The target is a STAS domain-containing protein from Pseudonocardia.

Target sequence: MDPSIVPLHTVRVGDPDADDVVVCEVRGEIDVSNVGELHAGLAEAFARGRAVVVDLSRVHFFASAGIRALFDACADHSPDRPMAVVTGPGVRTILRICGLASVAPCLSDREAAARACGDALSGRRS

Starting minibinder sequence: SLIRFFYREAKLFSAKDLEGLEKLSPQDIAFVAFTLVQDRPGEREEVREVLEKLAKKRDSELLKELLEYI

A model of the two together, with the target as the first chain:
């Protein structure tokens, strides 16, 4: 391992809430060296619930590989299984510039993101 | 989507190739440029130079904002 590289990250997948929304919480830094764990976490989250909130509020570095993983998850699951993203200041700008908002709601907190997922699920049932 | 297509093809691109993409949407151009800066750090300055030309040519505030970010 290159001693100048210290990957600090976690990907945690929660249990479905009452609306079958699962939170996939990401912390730290995501780049090409660890994006496989993000892919796996997203797949697990969509396997557990009908909709997924990807919480990036604790992420302070998010490389293009991570952005690609989010686009892939949307393409693979939406609109049948909605995805919403929680953004913090570290990643909000680049996600907007790269157009993530065109495929998934990007919101500032988990409650708003979960509500967007629940609304999307309710609208589809109606 | 076009973003998913450029994800698959972006690793074939270099800074020189970015100029040939001037007809794409600013968001697609931005994604490719950001990918190049990340994947090819030695080409960062060349990517910035091409992006400056594209931002001016397209009169694109989004591309100008990306320049300030990178």
């Amino acid at each position: 391992m290159d001693p100048s590289i210290v990957p600090l990250h976690t990907v945690r997948v929660g249990d479905p809430d009452a609306d079958d929304v699962v939170v996939c919480e990401v912390r730290g830094e995501i780049d090409v060296s660890n994006v496989g764990e993000l892919h796996a976490g997203l797949a697990e989250a969509f396997a557990r619930g009908r909709a997924v909130v990807v919480d990036l509020s604790r992420v302070h570095f998010f490389a293009s590989a991570g952005i690609r993983a989010l686009f892939d998850a949307c393409a693979d699951h939406s609109p049948d299984r909605p995805m919403a993203v929680v953004t913090g200041p570290g990643v909000r700008t680049i996600l907007r510039i790269c157009g993530l908002a065109s495929v998934a709601p990007c919101l500032s907190d988990r409650e708003a993101a979960a509500r967007a997922c629940g609304d999307a699920l309710s609208g589809r049932r109606s | 989507s076009l973003i998913r297509f450029f994800y698959r093809e972006a690793k074939l691109f270099s800074a020189k190739d970015l100029e040939g993409l001037e007809k794409l949407s600013p968001q697609d151009i931005a994604f490719v440029a950001f990918t190049l800066v990340q994947d090819r750090p030695g080409e960062r300055e060349e990517v910035r130079e091409v992006l400056e030309k594209l931002a001016k040519k397209r009169d694109s505030e989004l591309l100008k904002e990306l320049l300030e970010y990178i």

All structures and effects on binding described here are computed predictions, not measurements.

The first trial changes binder Arg4 to Ala, removing a helix 1 side chain that forms salt bridges with target Asp72 and Asp76 and touches Ala75. The mutation is predicted to be tolerated. Alanine makes no steady contact, so these salt bridges appear dispensable. The starting design remains the running best.

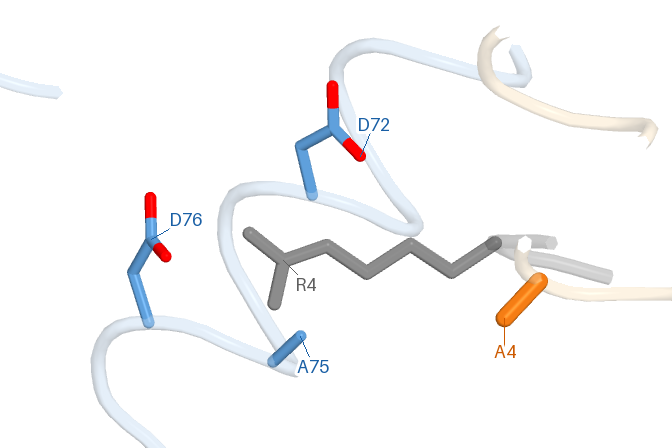
Binder Arg4 to Ala, with the old side chain gray, the new one orange, and target Asp72, Ala75 and Asp76 blue. Throughout, dashed lines are the polar contacts of just the one model drawn; the description keeps to bonds found in a majority of the models.

Trial 2 combines binder Gln27 to Leu, Asp39 to Asn and Glu65 to Tyr. Gln27 lies against target Gly99, Asp39 grazes target Arg68, and Glu65 pairs with target Arg96 while touching Ile97. The set is predicted to be severely damaging and is discarded. No reliable binding arrangement emerges. Removing two negative charges near target arginines may contribute, but the mutations cannot be separated.

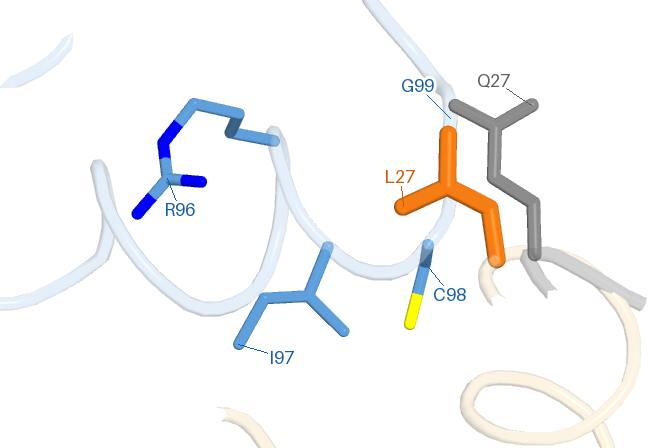
Binder Gln27 to Leu, overlaid on the earlier design's pose, beside target Arg96 through Gly99.

Next, binder Tyr7 to Val accompanies Leu62 to Ile, at positions touching target Arg68 and Ile97, respectively. Predicted to be advantageous, the pair becomes the running best. Both residues keep their partners, while binder Gln27 gains contact with target Cys98 and binder Phe31 with target Phe71. The branched side chains may let the helices settle differently, though neither can be credited alone.

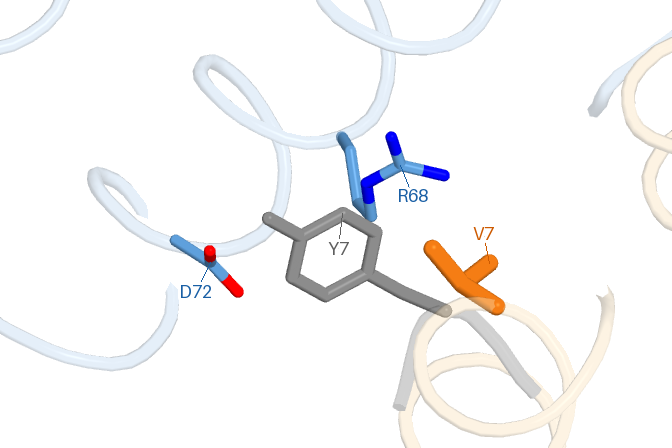
Binder Tyr7 to Val near target Arg68 and Asp72.

Binder Gln38, on helix 3, touches target Ala63 and hydrogen-bonds to the backbone of Ser64. Trial 4 changes Gln38 to Tyr, which is predicted to be damaging and is dropped. The ring meets target Phe61 instead, and binder Arg4 trades its salt bridge to target Asp72 for a bond to the Cys98 backbone. Aromatic contact apparently cannot replace glutamine's hydrogen bond.

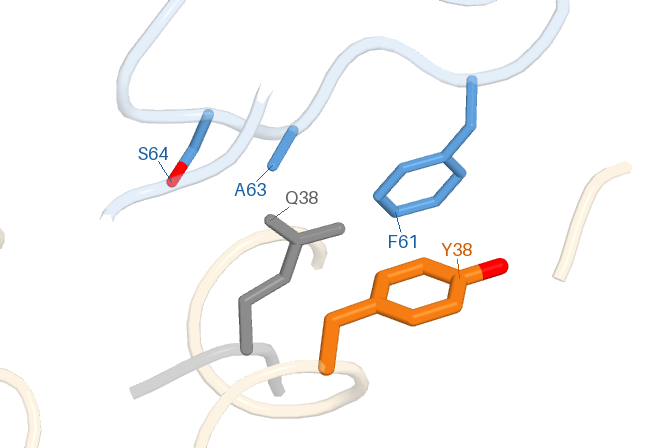
Binder Gln38 to Tyr with target Phe61, Ala63 and Ser64.

Trial 5 makes binder Gln27 to Ala, Phe34 to Tyr and Leu66 to Ile. Gln27 contacts target Cys98 and Gly99, Phe34 rests against target Ser64, Ile67 and Ile94, and Leu66 meets target Ile97. Together they are predicted to be tolerated, leaving the running best unchanged. Tyr34 adds contact with target Ala63 and a hydrogen bond to the Phe62 backbone, and Ile66 keeps its partner. However, Ala27 only skims the target and binder Phe31 loses target Phe71, so gains and losses may cancel.

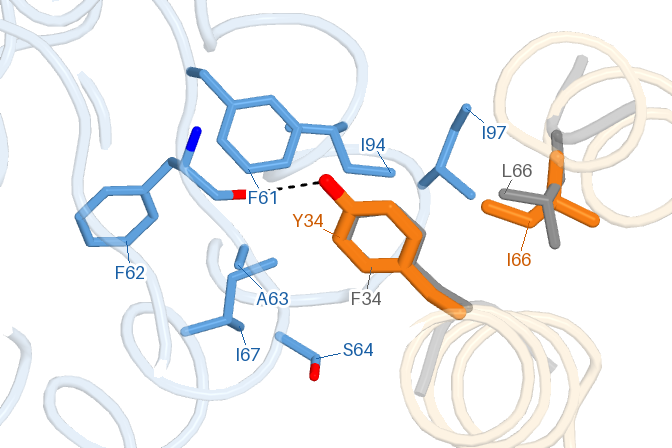
Binder Phe34 to Tyr and Leu66 to Ile, with target residues including Phe62, Ile67, Ile94 and Ile97.

On helix 5, binder Tyr69 covers target Thr93 and Ile94. Changing Tyr69 to Glu is predicted to be tolerated, and is not adopted. Glutamate retains only Thr93, while binder Gln27 gains a hydrogen bond to the backbone of target Arg96. An aromatic ring seems unnecessary here.

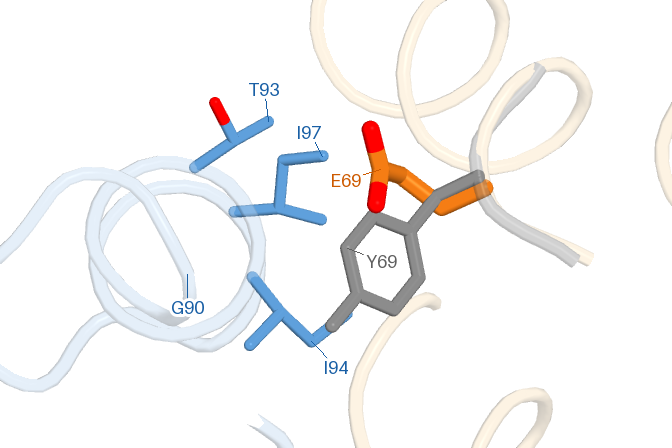
Binder Tyr69 to Glu near target Thr93 and Ile94.

Trial 7 pairs binder Val7 to Arg with Asp39 to His. Val7 touches target Arg68, whereas Asp39 has no steady partner in this design. Again the change is predicted to be tolerated, and the running best stands. Arg7 lies against target Phe71, which binder Phe31 relinquishes, and His39 remains unengaged. One contact may simply substitute for another.

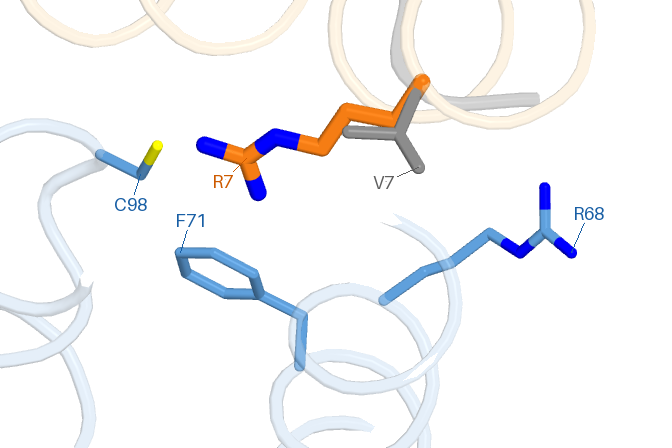
Binder Val7 to Arg with target Arg68, Phe71 and Cys98.

Binder Phe34 to Ile replaces the ring spanning target Ser64, Ile67 and Ile94. This mutation is predicted to be damaging and is set aside. Isoleucine reaches only Ile94, and binder Phe31 and Ile62 lose target Phe71 and Ile97, respectively. Hydrophobicity alone seems insufficient without the ring's reach.

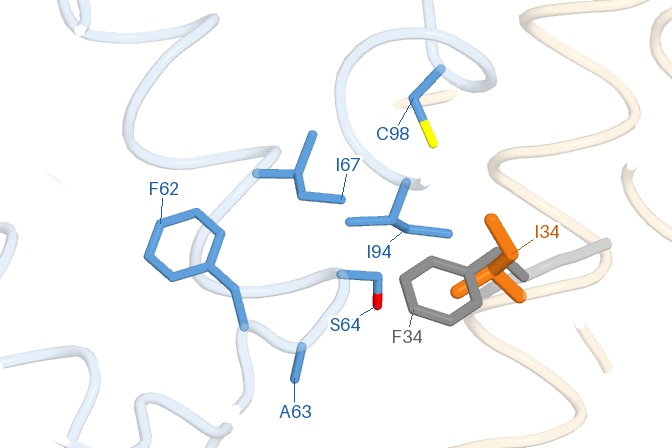
Binder Phe34 to Ile among target residues including Ser64, Ile67 and Ile94.

Trial 9 introduces binder Arg4 to Asp and Phe31 to Trp. Arg4 pairs with target Asp72, and Phe31 sits among target Ser64, Ile67, Arg68, Phe71 and Cys98. The combination, predicted to be strongly damaging, is rejected. Asp4 has no steady contact, while Trp31 keeps all its partners except Ser64. Since alanine was accepted at position 4, repulsion from the target's aspartates or crowding by tryptophan is likelier than the lost salt bridge to be responsible.

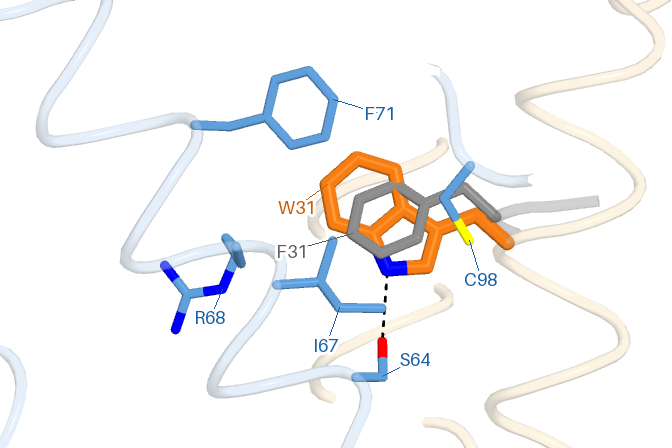
Binder Phe31 to Trp with target Ser64, Ile67, Arg68, Phe71 and Cys98.

Binder Gln38 to Leu revisits the residue that touches target Ala63 and bonds to the Ser64 backbone. It is predicted to be severely damaging, and glutamine stays. The variant cannot be placed on the target with confidence. Leucine's side chain cannot form hydrogen bonds, so this result, like that for tyrosine, suggests that a well-positioned amide matters.

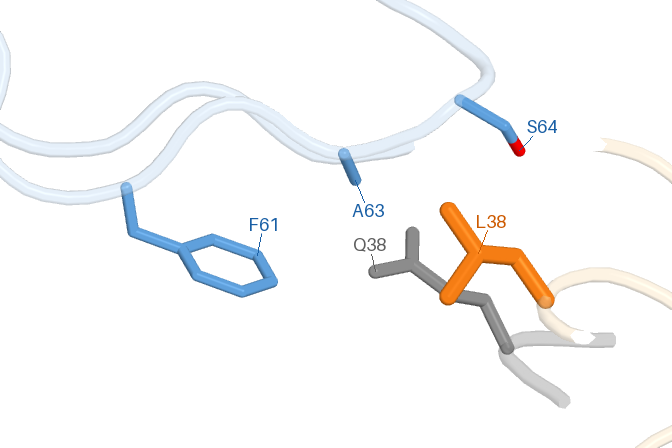
Binder Gln38 to Leu near target Phe61, Ala63 and Ser64.

Trial 11 makes binder Arg4 to Lys, Gln27 to Ile and Phe31 to Met. These positions contact, in turn, target Asp72, target Cys98 and Gly99, and the target patch around Ile67 and Phe71. The trio is predicted to be highly damaging and is abandoned. Without a dependable modelled complex, the cause is uncertain. Lysine preserves the charge, making the lost ring at 31 or the branched hydrophobe at 27 more plausible suspects.

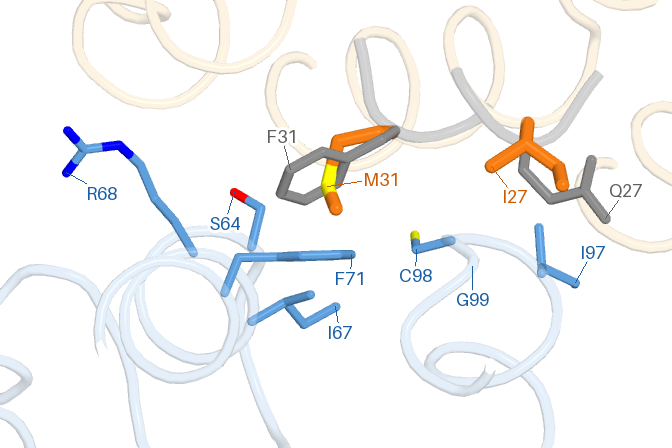
Binder Phe31 to Met and Gln27 to Ile, with target residues including Ile67, Phe71, Cys98 and Gly99.

Binder Phe34 to Ser puts a small polar group in place of the ring against target Ser64, Ile67 and Ile94. The mutation is predicted to be severely damaging and is not kept. No convincing complex results. Serine presumably leaves the hydrophobic surface even less covered than isoleucine does.

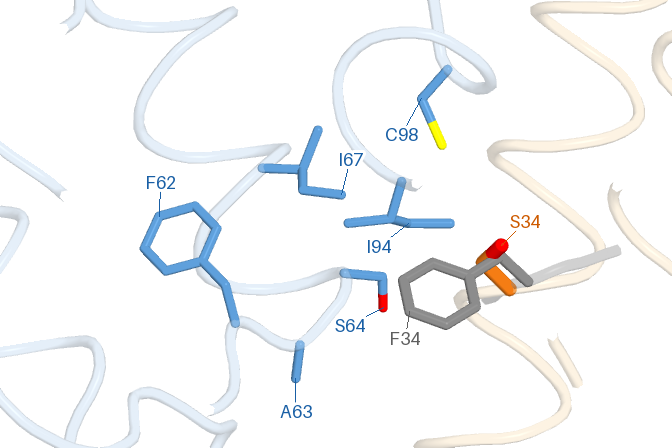
Binder Phe34 to Ser among target residues including Ser64, Ile67 and Ile94.

Trial 13 changes binder Ala10 to Pro, at a loop position with no steady target contact. This is predicted to be advantageous and gives a new running best. Proline touches target Arg68, binder Val7 gains target Phe71, and binder Arg8 engages target Asp72 and forms a salt bridge with Asp76. Binder Arg4 loses its salt bridge, and Phe31 its contact with target Ser64. Proline's constrained backbone may reposition the neighbouring helix 1.

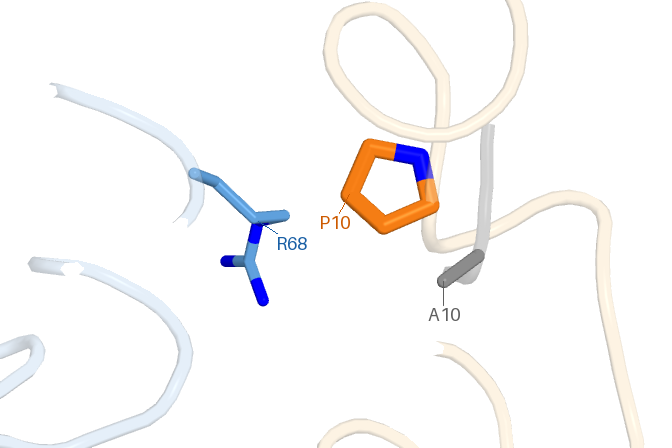
Binder Ala10 to Pro beside target Arg68, with the old binder overlaid on the new pose.

Binder Phe6 to Met, Gln27 to His and Tyr69 to Glu follow together. Phe6 brushes target Arg68, Gln27 meets target Ile97 and Gly99, and Tyr69 touches target Ile94. The set is predicted to be tolerated but is not carried forward. His27 hydrogen-bonds to the backbone of target Arg96 and Ile97, Glu69 touches target Thr93, and Met6 has no steady partner. Contacts lost by binder Arg4, Val7 and Arg8 may offset the new bonds.

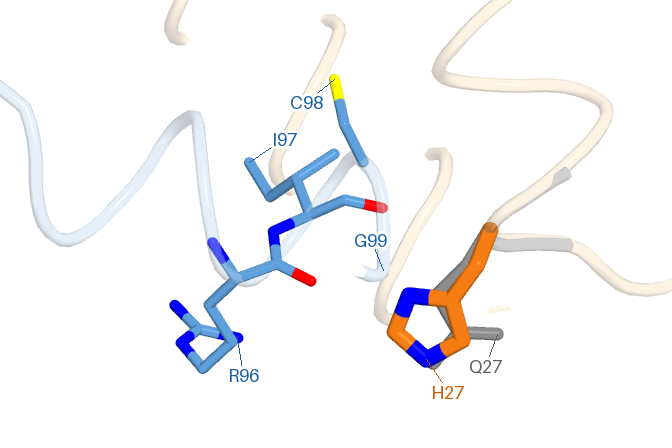
Binder Gln27 to His beside target Arg96 through Gly99.

Trial 15 changes binder Phe6 to Trp, enlarging the ring that grazes target Arg68. Predicted to be damaging, it is dropped. Tryptophan finds no steady contact. Binder Arg4 regains its salt bridge to target Asp72, but binder Val7 loses target Phe71 and binder Arg8 its close contact with target Asp72, suggesting that the bulk shifts helix 1.

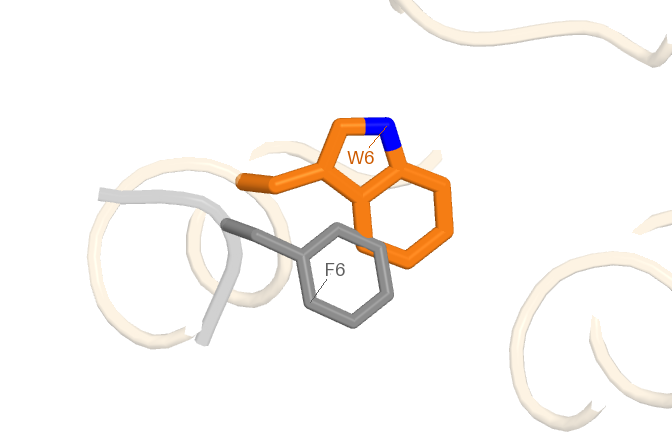
Binder Phe6 to Trp, with the old binder overlaid on the new pose.

Trial 16 combines binder Gln27 to Asn, Phe34 to Tyr and Thr35 to Ser. Gln27 touches target Ile97 and Gly99, Phe34 contacts target Ser64, Ile67, Ile94 and Cys98, and Thr35 meets target Ser64. The set is predicted to be advantageous and becomes the running best. Asn27 hydrogen-bonds to the backbone of target Arg96 and Ile97, Tyr34 to that of target Phe62, and Ser35 to target Arg68, against which binder Phe6 now rests. The bonds probably help collectively, since similar ones at 27 and 34 appeared separately without net gain.

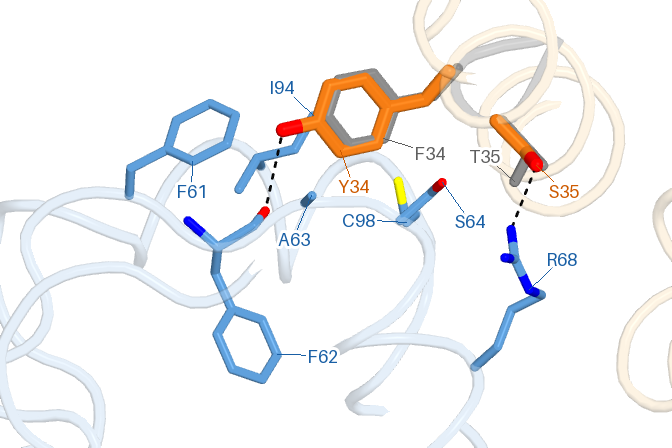
Binder Phe34 to Tyr and Thr35 to Ser, with target residues including Phe62, Ser64 and Arg68.

Binder Phe6 to Trp is then tried in this background, where Phe6 lies against target Arg68. It is predicted to be damaging, so phenylalanine is retained. Tryptophan again lacks a steady partner and binder Val7 again loses target Phe71, reinforcing the inference that the larger ring disturbs helix 1.

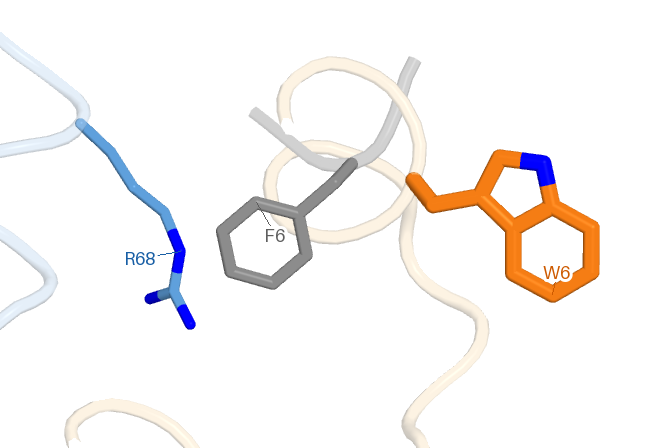
Binder Phe6 to Trp near target Arg68.

Trial 18 changes binder Pro10 to Lys, replacing the loop residue that touches target Arg68. The mutation is predicted to be damaging and is rejected. Lysine makes no steady contact, binder Phe6 and Val7 lose target Arg68 and Phe71, respectively, and binder Asp39 loses a salt bridge to target Arg68. A looser loop, or positive charge near that arginine, could be responsible.

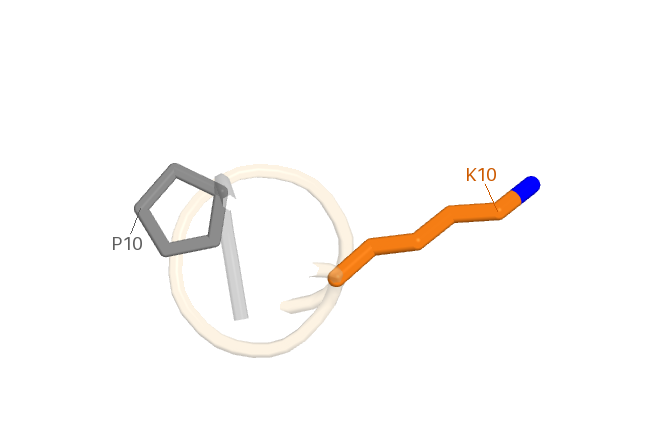
Binder Pro10 to Lys, with the old binder overlaid on the new pose.

The overall best is the design from trial 16, carrying binder Tyr7 to Val, Ala10 to Pro, Gln27 to Asn, Phe34 to Tyr, Thr35 to Ser and Leu62 to Ile. Its interface is confidently modelled, and it is predicted to bind far better than the start.

Final sequence: SLIRFFVREPKLFSAKDLEGLEKLSPNDIAFVAYSLVQDRPGEREEVREVLEKLAKKRDSEILKELLEYI

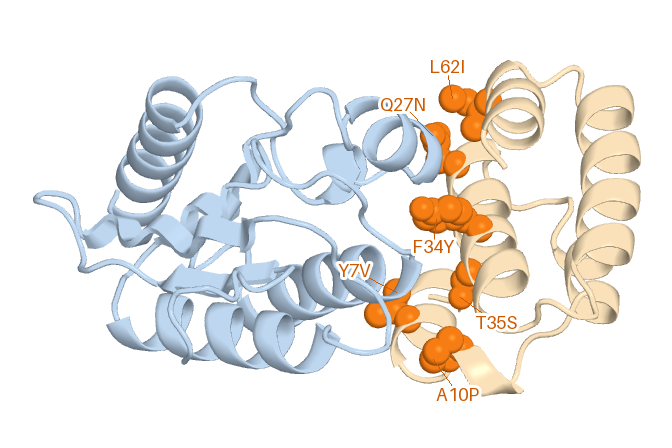
The final complex, with the target pale blue, the binder pale orange and side chains differing from the start as orange spheres.

The predictions favor aromatic residues at binder positions 31 and 34, covering target Ile67, Phe71, Ile94 and Cys98, with aliphatic residues at 62 and 66 against target Ile97. Around this core they favor polar groups that reach the target backbone: Gln38 to Ser64, Tyr34 to Phe62, and Asn27 to Arg96 and Ile97. Target Arg68 is surrounded by binder Phe6, Val7, Pro10, Ser35 and Asp39, while binder Arg8 and Glu65 complement the target's aspartates and Arg96. Binder positions 4 and 69 appear more permissive. The predictions disfavor losing the ring at 34, replacing Gln38 with leucine or tyrosine, and placing tryptophan at 6 or lysine at 10. Changing Phe31, or putting large aliphatic residues at 27, also looks risky, although those mutations were only tried in combination.